# Designing a minibinder against the UPF0102 protein EDD72_12213

The target is UPF0102 protein EDD72_12213 from Bacillaceae, and the binder is a 94-residue minibinder.

Target sequence: MTIQRKILGKWGEEKAKEYLLSQGYVLIEENWRTRYGELDLIMLDQGTVVFIEVRTKSNLHYGKAIESIDQRKQHKLLLTAQAFLQSKKWWDRPIRFDMVSLDKIQGVYHIQHVKDIINY

Starting binder sequence: MRRRRPVIIRLRFRTREGEKALEFTSSRSIEDIERRLEIWVARAYEILAEAGLPEPPIITTDIDRSRGEVNIVIEGDMSREVIRRLASLLRSLL

Folding the sequences together gives this model.
Amino acid sequence: MTIQRKILGKWGEEKAKEYLLSQGYVLIEENWRTRYGELDLIMLDQGTVVFIEVRTKSNLHYGKAIESIDQRKQHKLLLTAQAFLQSKKWWDRPIRFDMVSLDKIQGVYHIQHVKDIINY
Amino acid sequence: MRRRRPVIIRLRFRTREGEKALEFTSSRSIEDIERRLEIWVARAYEILAEAGLPEPPIITTDIDRSRGEVNIVIEGDMSREVIRRLASLLRSLL
Repeated sequence: MTIQRKILGKWGEEKAKEYLLSQGYVLIEENWRTRYGELDLIMLDQGTVVFIEVRTKSNLHYGKAIESIDQRKQHKLLLTAQAFLQSKKWWDRPIRFDMVSLDKIQGVYHIQHVKDIINY
Repeated sequence: MRRRRPVIIRLRFRTREGEKALEFTSSRSIEDIERRLEIWVARAYEILAEAGLPEPPIITTDIDRSRGEVNIVIEGDMSREVIRRLASLLRSLL
């Protein structure tokens, strides 16, 4: 991972967090990691625990469709989320998986939030 | 076969002069609207960059697939002409 990519990833996660906080979400955890994978942001939307995948678009061609998460990555996210819920003893809370995409092209910022990206 | 509910699309502009809000409905699927929003955002980038705003504008799109709701907010010191172009373009794609 290049230093430039690491800085862009941190910027994207910080901007996603700022946006979701402004929408009334409450921060639970950031960059939570297990041997199965990692969760970028974990926040509370009222009573729902929301696991947020954060992406930054680094290409110059804006307008790409929201990329689906492939089945193998979906499985890793589900296992990691389950481990998180077990660590908090949150066995019966409703959960949701969201994506936040961030892009900056020609001095214009775009933040896109898509709810319910994984059917669980 | 159940009749599909229309998707509600809300477009809001936040400028120094105030706020303007528009609402649209579309009988297209949410997936089709997502693809059309990609086209609209690409053109919105061009229009906003061309306007040469003093501070970077921010486009926020919030897509709730389960509710069939799309909320779009554009923050920036846009002229009324830029607002009209962006709104007209979105309507044409829905």

All the structures and binding outcomes below are computational predictions from a structural model: they are likely, but none has been measured or verified by experiment.

## 1. I59K/I63V

The working design here is the starting sequence, and both swaps fall on the binder's strand 3. The binder with I59K/I63V should, by prediction, bind the target far less avidly than the working design, so it is dropped. In the working design, I59 lies against the target's V108 and H110 and trades backbone H-bonds with Y109 and I111. I63 covers Q112 and V114 and pairs through its backbone with H113 and K115. With the swaps in, the model can't place either new side chain reliably. A likely factor is K59, which brings a charge to a spot where a greasy side chain sat on V108. I63V is a much milder change, but the two came together, so the blame can't be divided.

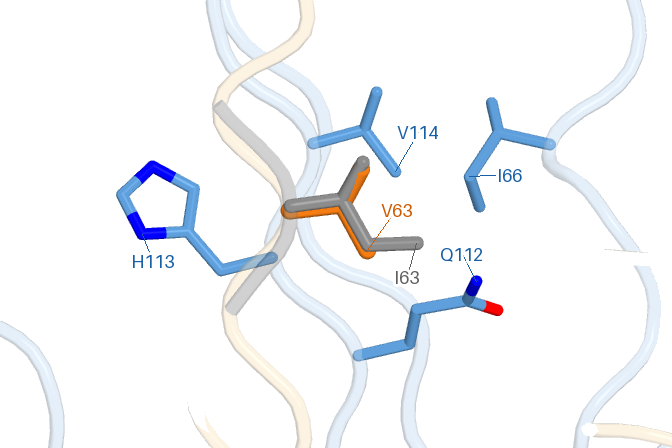
Close-up of I63V with the target's I66, Q112, H113 and V114; the old side chain is gray, the new one orange and the target's residues blue. Dashes in these pictures mark polar contacts in a single prediction; a bond that most other predictions lack is treated as absent in the text.

## 2. A42D/Y45W

Both positions are on the binder's helix 1. A42D/Y45W vs. the working design (predicted binding): a large advantage to the working design, which stays the starting sequence. Before the swaps, A42 has no lasting contact with the target, while Y45 sits against I105 and V108. Afterwards the model has no trustworthy position for D42 or W45, so there are no new contacts to reason from. D42 adds a charge and W45 adds bulk, and either could be unwelcome here. This design alone can't say which matters more.

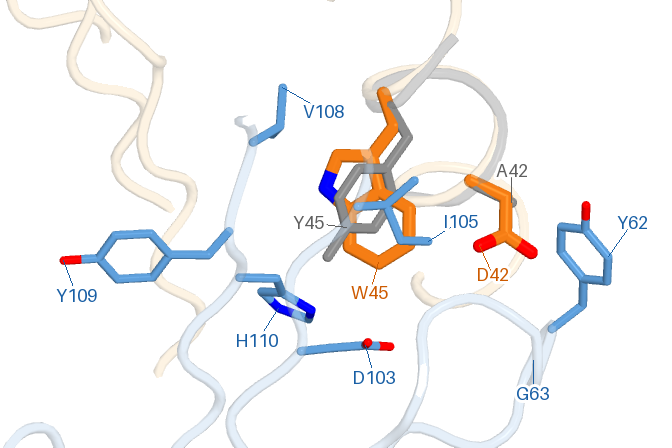
Close-up of Y45W and A42D with the target's Y62, G63, D103, I105, V108, Y109 and H110.

## 3. R65A

R65 is in the loop that follows the binder's strand 3. Flag on R65A: possible affinity loss, by the model's estimate, of a plain rather than dramatic size. The swap is not kept. R65 rests against the target's V114, and A65 makes no lasting contact with the target at all. This one is a single swap, so the reading is fairly clean: alanine is probably too short to replace the cover that arginine's long side chain gives V114.

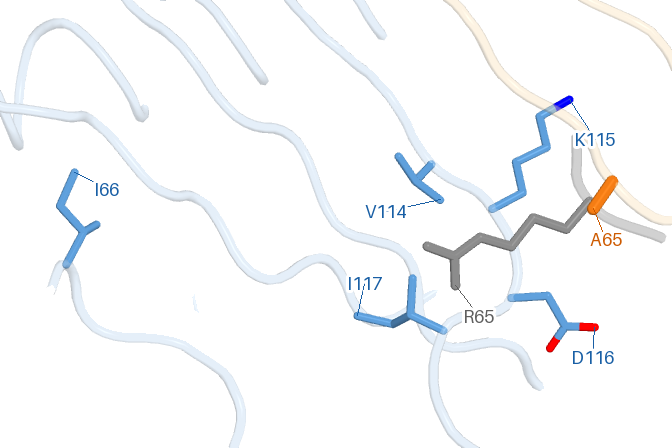
Close-up of R65A with the target's I66, V114, K115, D116 and I117.

## 4. V41R/Y45W

Both swaps are on helix 1, and Y45W is back with a different partner. Seemingly, the V41R/Y45W variant's predicted affinity for the target is about the same as the working design's, so the working design doesn't change. V41 sits against H110; R41 does too, and adds an H-bond to it. W45 keeps Y45's contacts with I105 and V108, reaches Q106, and H-bonds to the backbone of I105. Elsewhere, the binder's P56 picks up G107, while T61 loses its H-bond to Q112. Perhaps the new polar contacts are offset by that loss and by the cost of fitting two larger side chains.

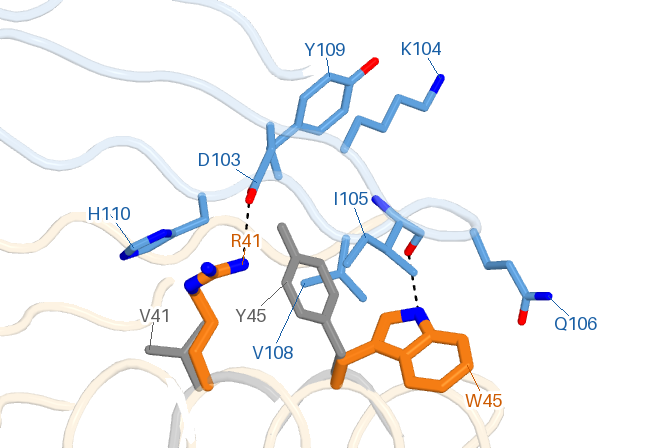
Close-up of Y45W and V41R with the target's D103, K104, I105, Q106, V108, Y109 and H110.

## 5. E38G/R65H

E38 is on helix 1, and R65 is the loop position from design 3. In our computational screen, E38G/R65H was predicted to leave binding roughly unchanged, and the working design carries on as it was. E38 lies along the target's K64 and H-bonds to the backbone of A65. G38 has no side chain to do either, and only grazes G63 and K64. H65 makes slight contact with V114 and K115, where R65 had sat firmly on V114. On contacts alone you'd expect a loss, so they don't explain this tie.

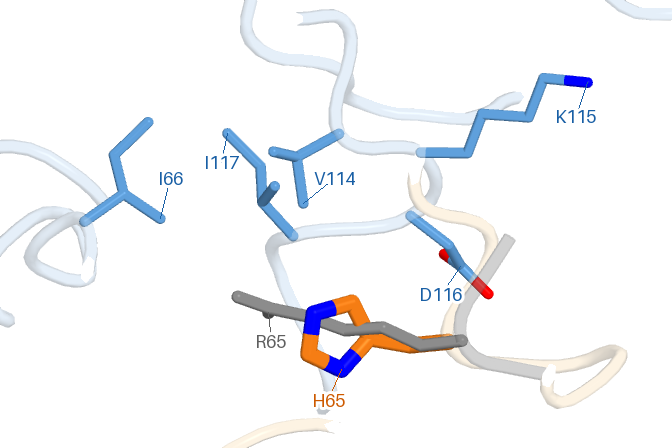
Close-up of R65H with the target's I66, V114, K115, D116 and I117.

## 6. E38H/D64Y

This pair joins helix 1 (E38) to strand 3 (D64). The binder with E38H/D64Y should, by prediction, bind the target about as avidly as the working design, so nothing is carried forward. H38 does more than E38 did: it touches G63, K64 and A65, and H-bonds to the backbone of K64 and to Q112. Y64 keeps D64's contact with K115 and adds D116. The binder's P56 also gains V108. Against that, L48 lets go of V108, I58 lets go of Y109, and P57 loses its backbone pairing with Y109. New contacts at one edge seem to be paid for in the middle.

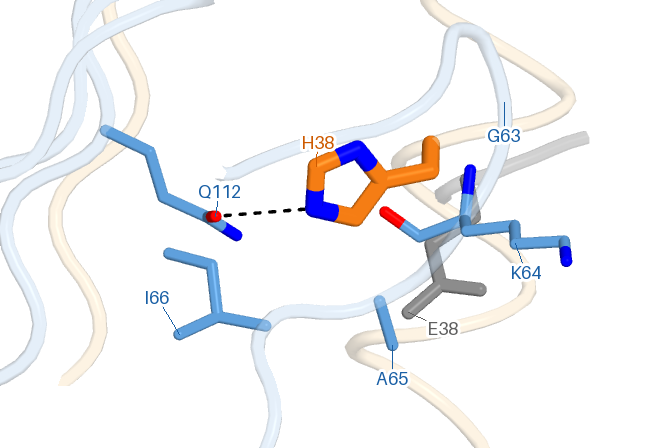
Close-up of E38H with the target's G63, K64, A65, I66 and Q112.

## 7. I63L

I63 is on strand 3, and this time it is swapped alone. I63L vs. the working design (predicted binding): a plain advantage to the working design, which stays. L63 keeps the backbone pairing with H113 and K115 and still sits on Q112, but it no longer touches V114. T61 also loses its H-bond to Q112, while A42 gains a contact with Y62. Leucine is as greasy as isoleucine, so the difference is probably one of shape: the same bulk, arranged differently, misses V114.

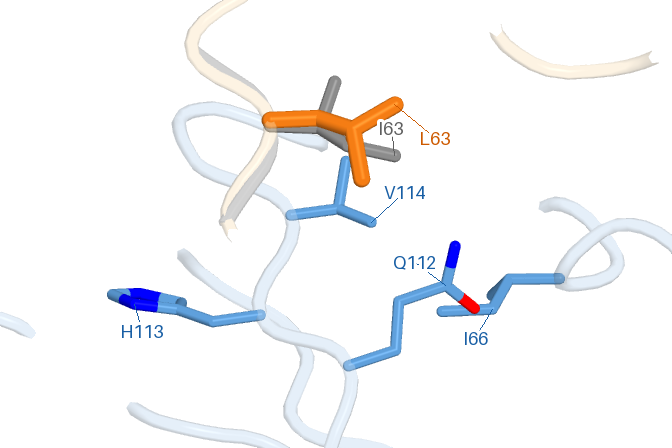
Close-up of I63L with the target's I66, Q112, H113 and V114.

## 8. Y45W

Here is the helix 1 tryptophan with no partner. Flag on Y45W: possible affinity loss, again a plain one in the model's view, and the working design keeps Y45. W45 actually touches more of the target than Y45 did, adding D103 and H110 to I105 and V108. The one listed loss is T61's H-bond to Q112, and that same H-bond was lost in design 4, which tied. So the contacts don't really explain the drop. It does suggest that in design 4 V41R made up for some of the tryptophan's cost, and that in design 2 A42D added to it.

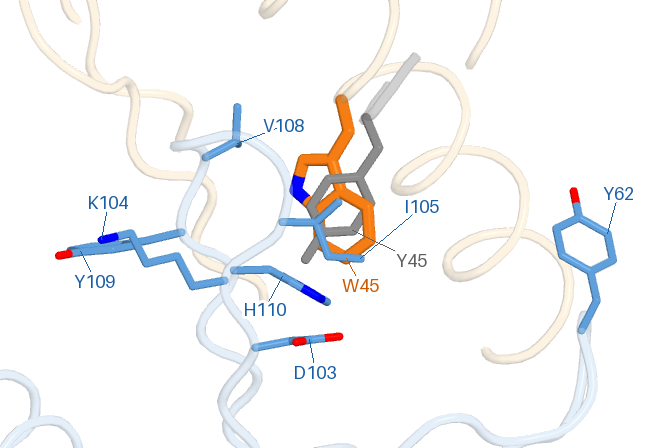
Close-up of Y45W with the target's Y62, D103, K104, I105, V108, Y109 and H110.

## 9. V41K

V41 is on helix 1, facing H110. Seemingly, the V41K variant's predicted affinity for the target is about the same as the working design's, so V41 stays. K41 still rests on H110 and gains an H-bond to Q112, but its positive charge ends up near the target's K57. T61 now sits against Q112 instead of H-bonding to it. A plausible reading is that the new H-bond and the repulsion between two like charges roughly cancel.

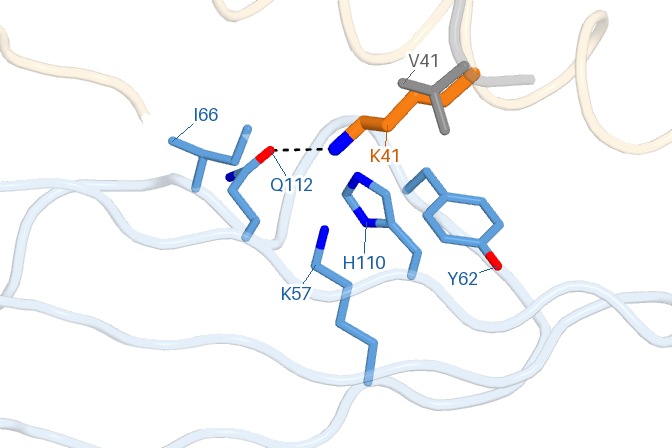
Close-up of V41K with the target's K57, Y62, I66, H110 and Q112.

## 10. T60I/S66A

T60 is on strand 3, and S66 is in the loop just after it. In our computational screen, T60I/S66A was predicted to strengthen binding, so both swaps are carried forward into a new working design. The contact list hardly moves: I60 touches the target's Y19 just as T60 did, and A66 grazes D116 just as S66 did. The likelier contributor is I60, which offers a larger, greasier surface to an aromatic ring. Still, the swaps arrived together, and nothing here separates them.

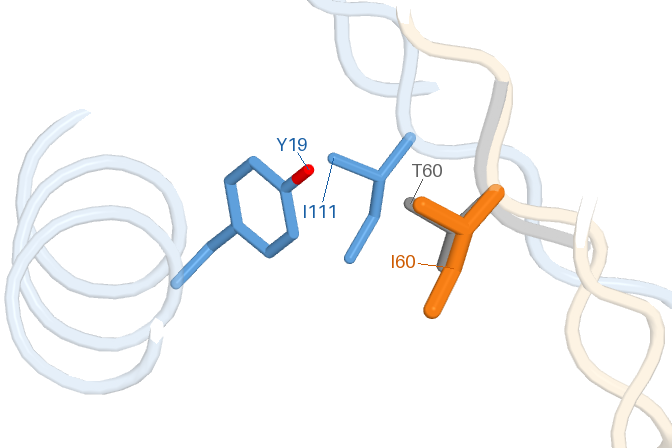
Close-up of T60I with the target's Y19 and I111.

## 11. V41L/E46L

Both swaps are on helix 1, now in the background that has I60 and A66. The binder with V41L/E46L should bind the target about as avidly as the working design, according to the model, so neither swap is kept. L41 sits on H110 just as V41 did. E46 only brushed Q106, and L46 has no lasting contact. Y45 gains an H-bond to H110. Trading one greasy side chain for another at 41 probably changes little, and 46 had little to lose.

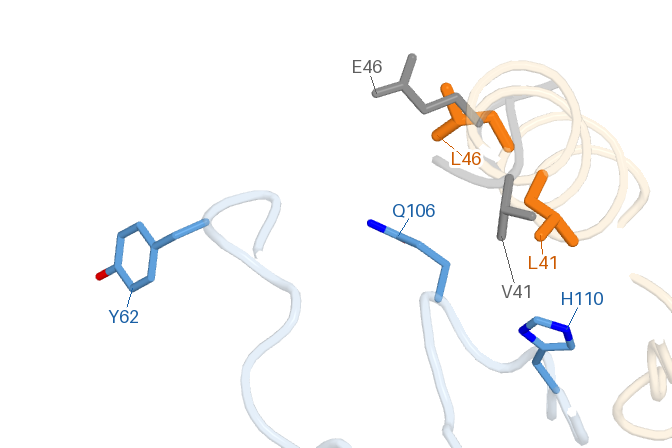
Close-up of V41L and E46L with the target's Y62, Q106 and H110.

## 12. A66T

This swap revisits the loop position changed in design 10. A66T vs. the working design (predicted binding): roughly a tie, so A66 stays. A66 only skims the target's D116, while T66 forms an H-bond with it. On paper that is an improvement, yet the prediction doesn't move. Perhaps a single polar contact at this spot is worth little overall.

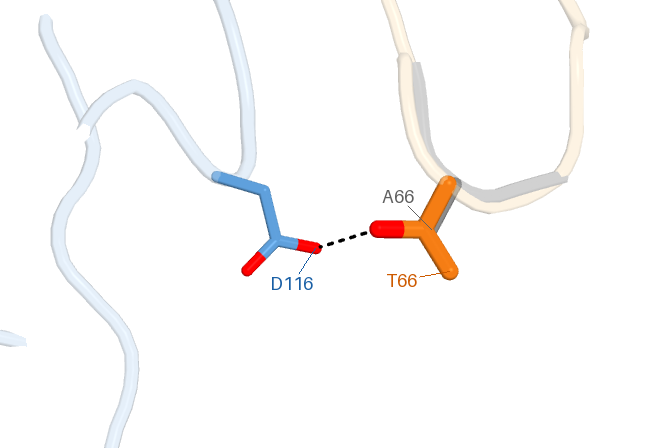
Close-up of A66T with the target's D116.

## 13. E46Y/L48F

Two helix 1 positions take on aromatic side chains. Flag on E46Y/L48F: possible affinity loss, and a large one in the model, so the working design is left alone. Y46 finds no lasting contact, and F48 still sits on V108 as L48 did. The damage shows up in the neighboring loop: P56 loses Y109, and P57 loses both V108 and its backbone pairing with Y109. I60 gains I111 in return. The added bulk may have pushed the loop off the target, though we can't tell which swap is responsible.

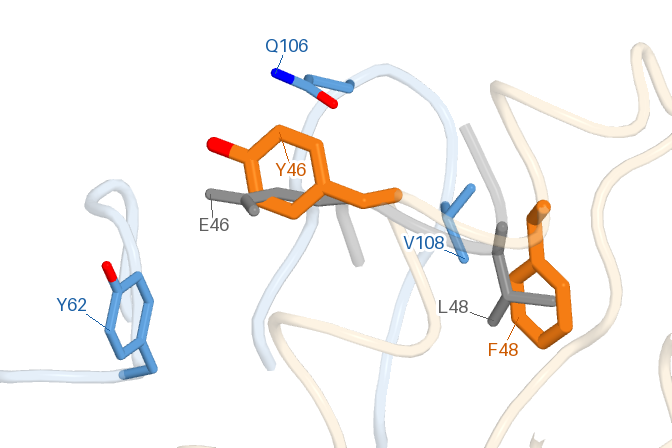
Close-up of L48F and E46Y with the target's Y62, Q106 and V108.

## 14. Y45K

Back to position 45 on helix 1, this time with lysine. Seemingly, the Y45K variant's predicted affinity for the target is higher than the working design's, so K45 is carried forward. In the current background Y45 rests on I105, V108 and H110. K45 keeps all three contacts and adds a salt bridge with the target's D103. That makes a tidy inference: lysine's long carbon chain can cover the greasy patch while its positive charge meets an acid that tyrosine couldn't pair with.

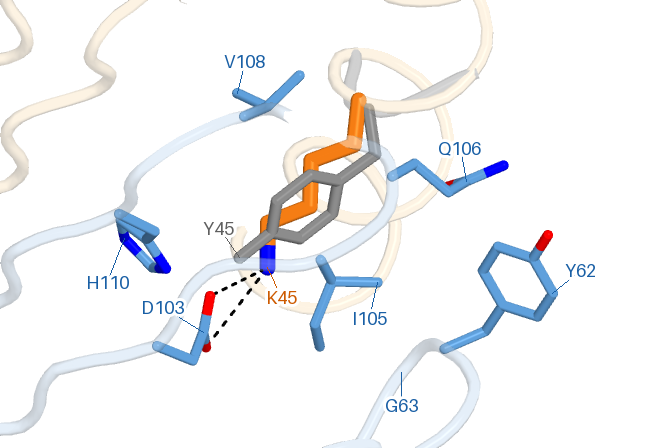
Close-up of Y45K with the target's Y62, G63, D103, I105, Q106, V108 and H110.

## 15. E38R/D62T

E38 is on helix 1 and D62 on strand 3. In our computational screen, E38R/D62T was predicted to leave binding about where it was, so the working design keeps E38 and D62. R38 touches K64 and A65, the same two residues as E38. D62 only skims Y19, H113 and K115, while T62 H-bonds to Y19 and settles on H113. The gain at 62 may be offset by R38, which sets a positive charge beside the target's K64.

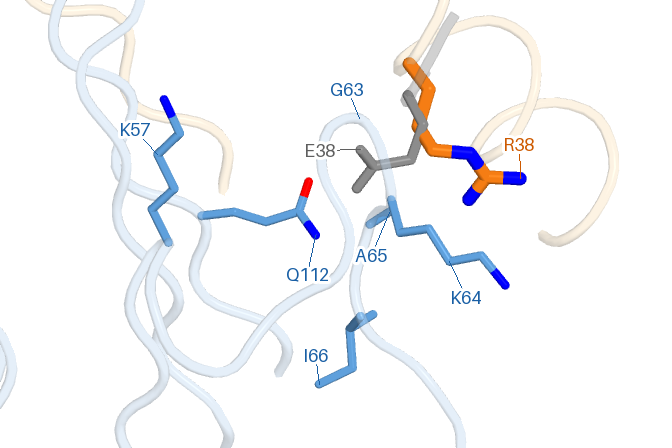
Close-up of E38R with the target's K57, G63, K64, A65, I66 and Q112.

## 16. D62S

This is the same strand 3 position, swapped alone. The binder with D62S should bind the target about as avidly as the working design, if the model is right, and D62 stays. S62 skims Y19, H113 and K115 as lightly as D62 did. Serine is small and polar, so it probably has little to offer these residues. Simply removing the acid doesn't appear to help.

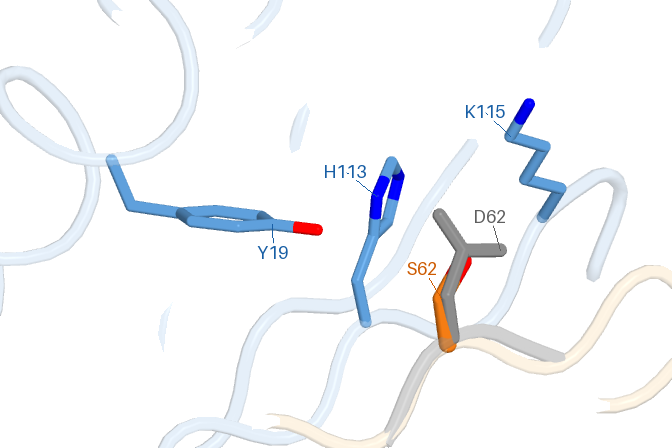
Close-up of D62S with the target's Y19, H113 and K115.

## 17. E46H/I63A

E46 is on helix 1 and I63 on strand 3. E46H/I63A vs. the working design (predicted binding): a plain advantage to the working design, which is kept. I63 rests on V114 and pairs through its backbone with H113 and K115. A63 loses all of that and merely brushes H113. R65 also comes off V114, and T61 loses its H-bond to Q112, while I58 gains I111 and D62 gains Y19. Position 46 makes only slight contact before and after. The shrunken side chain at 63 is the likelier culprit, though the pair isn't separated.

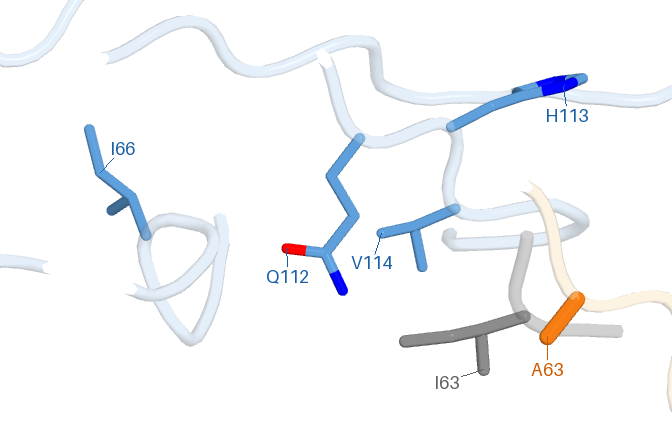
Close-up of I63A with the target's I66, Q112, H113 and V114.

## 18. D62V/S79D

D62 is on strand 3, and S79 is in a loop away from the target. Flag on D62V/S79D: possible affinity gain, a plain one by prediction, and both swaps join the working design. V62 settles on H113, where D62 only skimmed it. The backbone of A42 also picks up an H-bond to Y62 of the target. Residue 79 has no lasting contact either way. Since D62S changed nothing, the greasy surface of valine may be what counts at 62, but S79D can't be ruled out as a contributor.

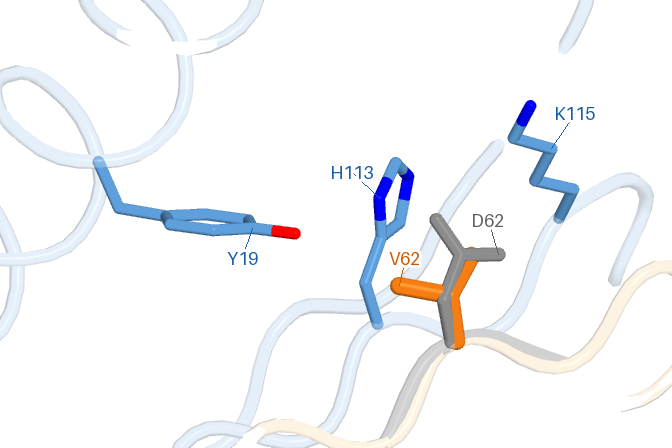
Close-up of D62V with the target's Y19, H113 and K115.

## 19. I58A/V62I

Both swaps are on strand 3. Seemingly, the I58A/V62I variant's predicted affinity for the target is about the same as the working design's, so V62 and I58 remain. I62 keeps H113 and adds Y19. A58, much smaller than isoleucine, only brushes Y109, where I58 had sat firmly. On helix 1, E38 loses its salt bridge with K57 and its H-bond to Q112, and A42 loses its backbone H-bond to Y62. The wider reach of I62 may be making up for those losses.

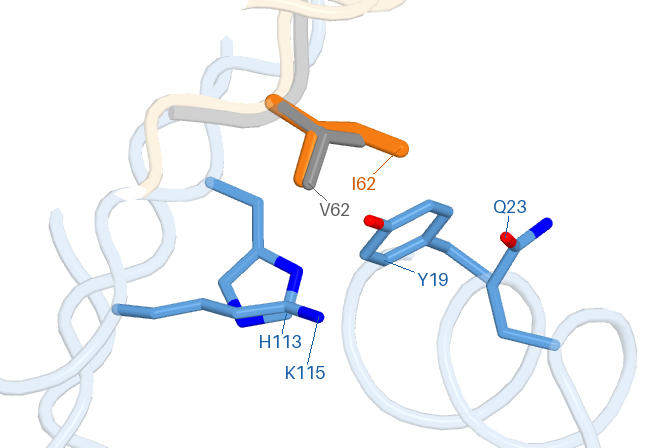
Close-up of V62I with the target's Y19, Q23, H113 and K115.

## The best design

The best design is the one from design 18. It carries T60I, S66A, Y45K, D62V and S79D, and is predicted to bind far better than the starting sequence.

Final binder sequence: MRRRRPVIIRLRFRTREGEKALEFTSSRSIEDIERRLEIWVARAKEILAEAGLPEPPIIITVIDRARGEVNIVIEGDMDREVIRRLASLLRSLL

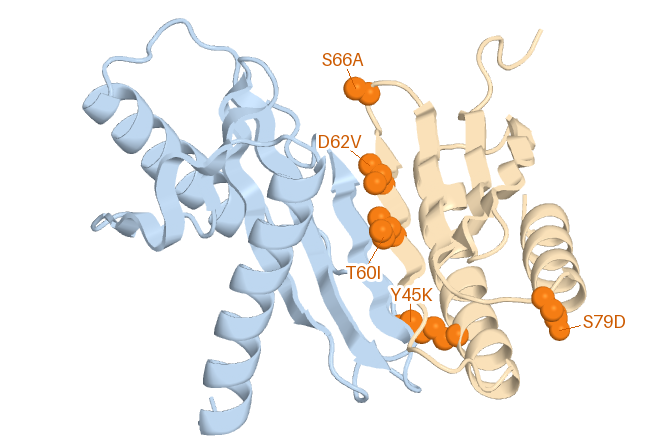
The whole final complex, with the target pale blue, the binder pale orange, and the side chains that differ from the start as orange spheres.

## What this target wants from a binder

The predictions favor a binder strand that pairs with the target's 109–115 stretch and keeps greasy side chains along it. Position 63 is the clearest case: isoleucine covers V114, leucine alone is predicted to be worse, and alanine is worse in a pair. Isoleucine at 59 sits on V108 and H110, and the pair that put lysine there fared very badly. Next to the strand, R65 earns its place by covering V114. Alanine there costs affinity in the model, although histidine, paired with E38G, came out even.

The flank near Y19 and H113 seems to like greasy side chains as well. Isoleucine at 60 and valine at 62 each arrived in a predicted improvement, though each had a partner. Serine at 62 did nothing.

On the helix, position 45 wants a side chain that is both long and positively charged, to lie over I105, V108 and H110 and reach D103. Tryptophan alone is predicted to be worse there, despite its many contacts. Position 41, over H110, is forgiving: lysine alone tied, as did arginine and leucine in pairs. Position 38 also tolerated glycine, histidine and arginine, always with a partner, so its polar contacts look helpful but not essential.

What to avoid, with the doubt that comes from paired swaps: an acid at 42, and extra aromatic bulk at 46 and 48, close to the loop that holds Y109. And don't judge by contact lists alone. Several designs gained contacts and gained nothing in predicted binding.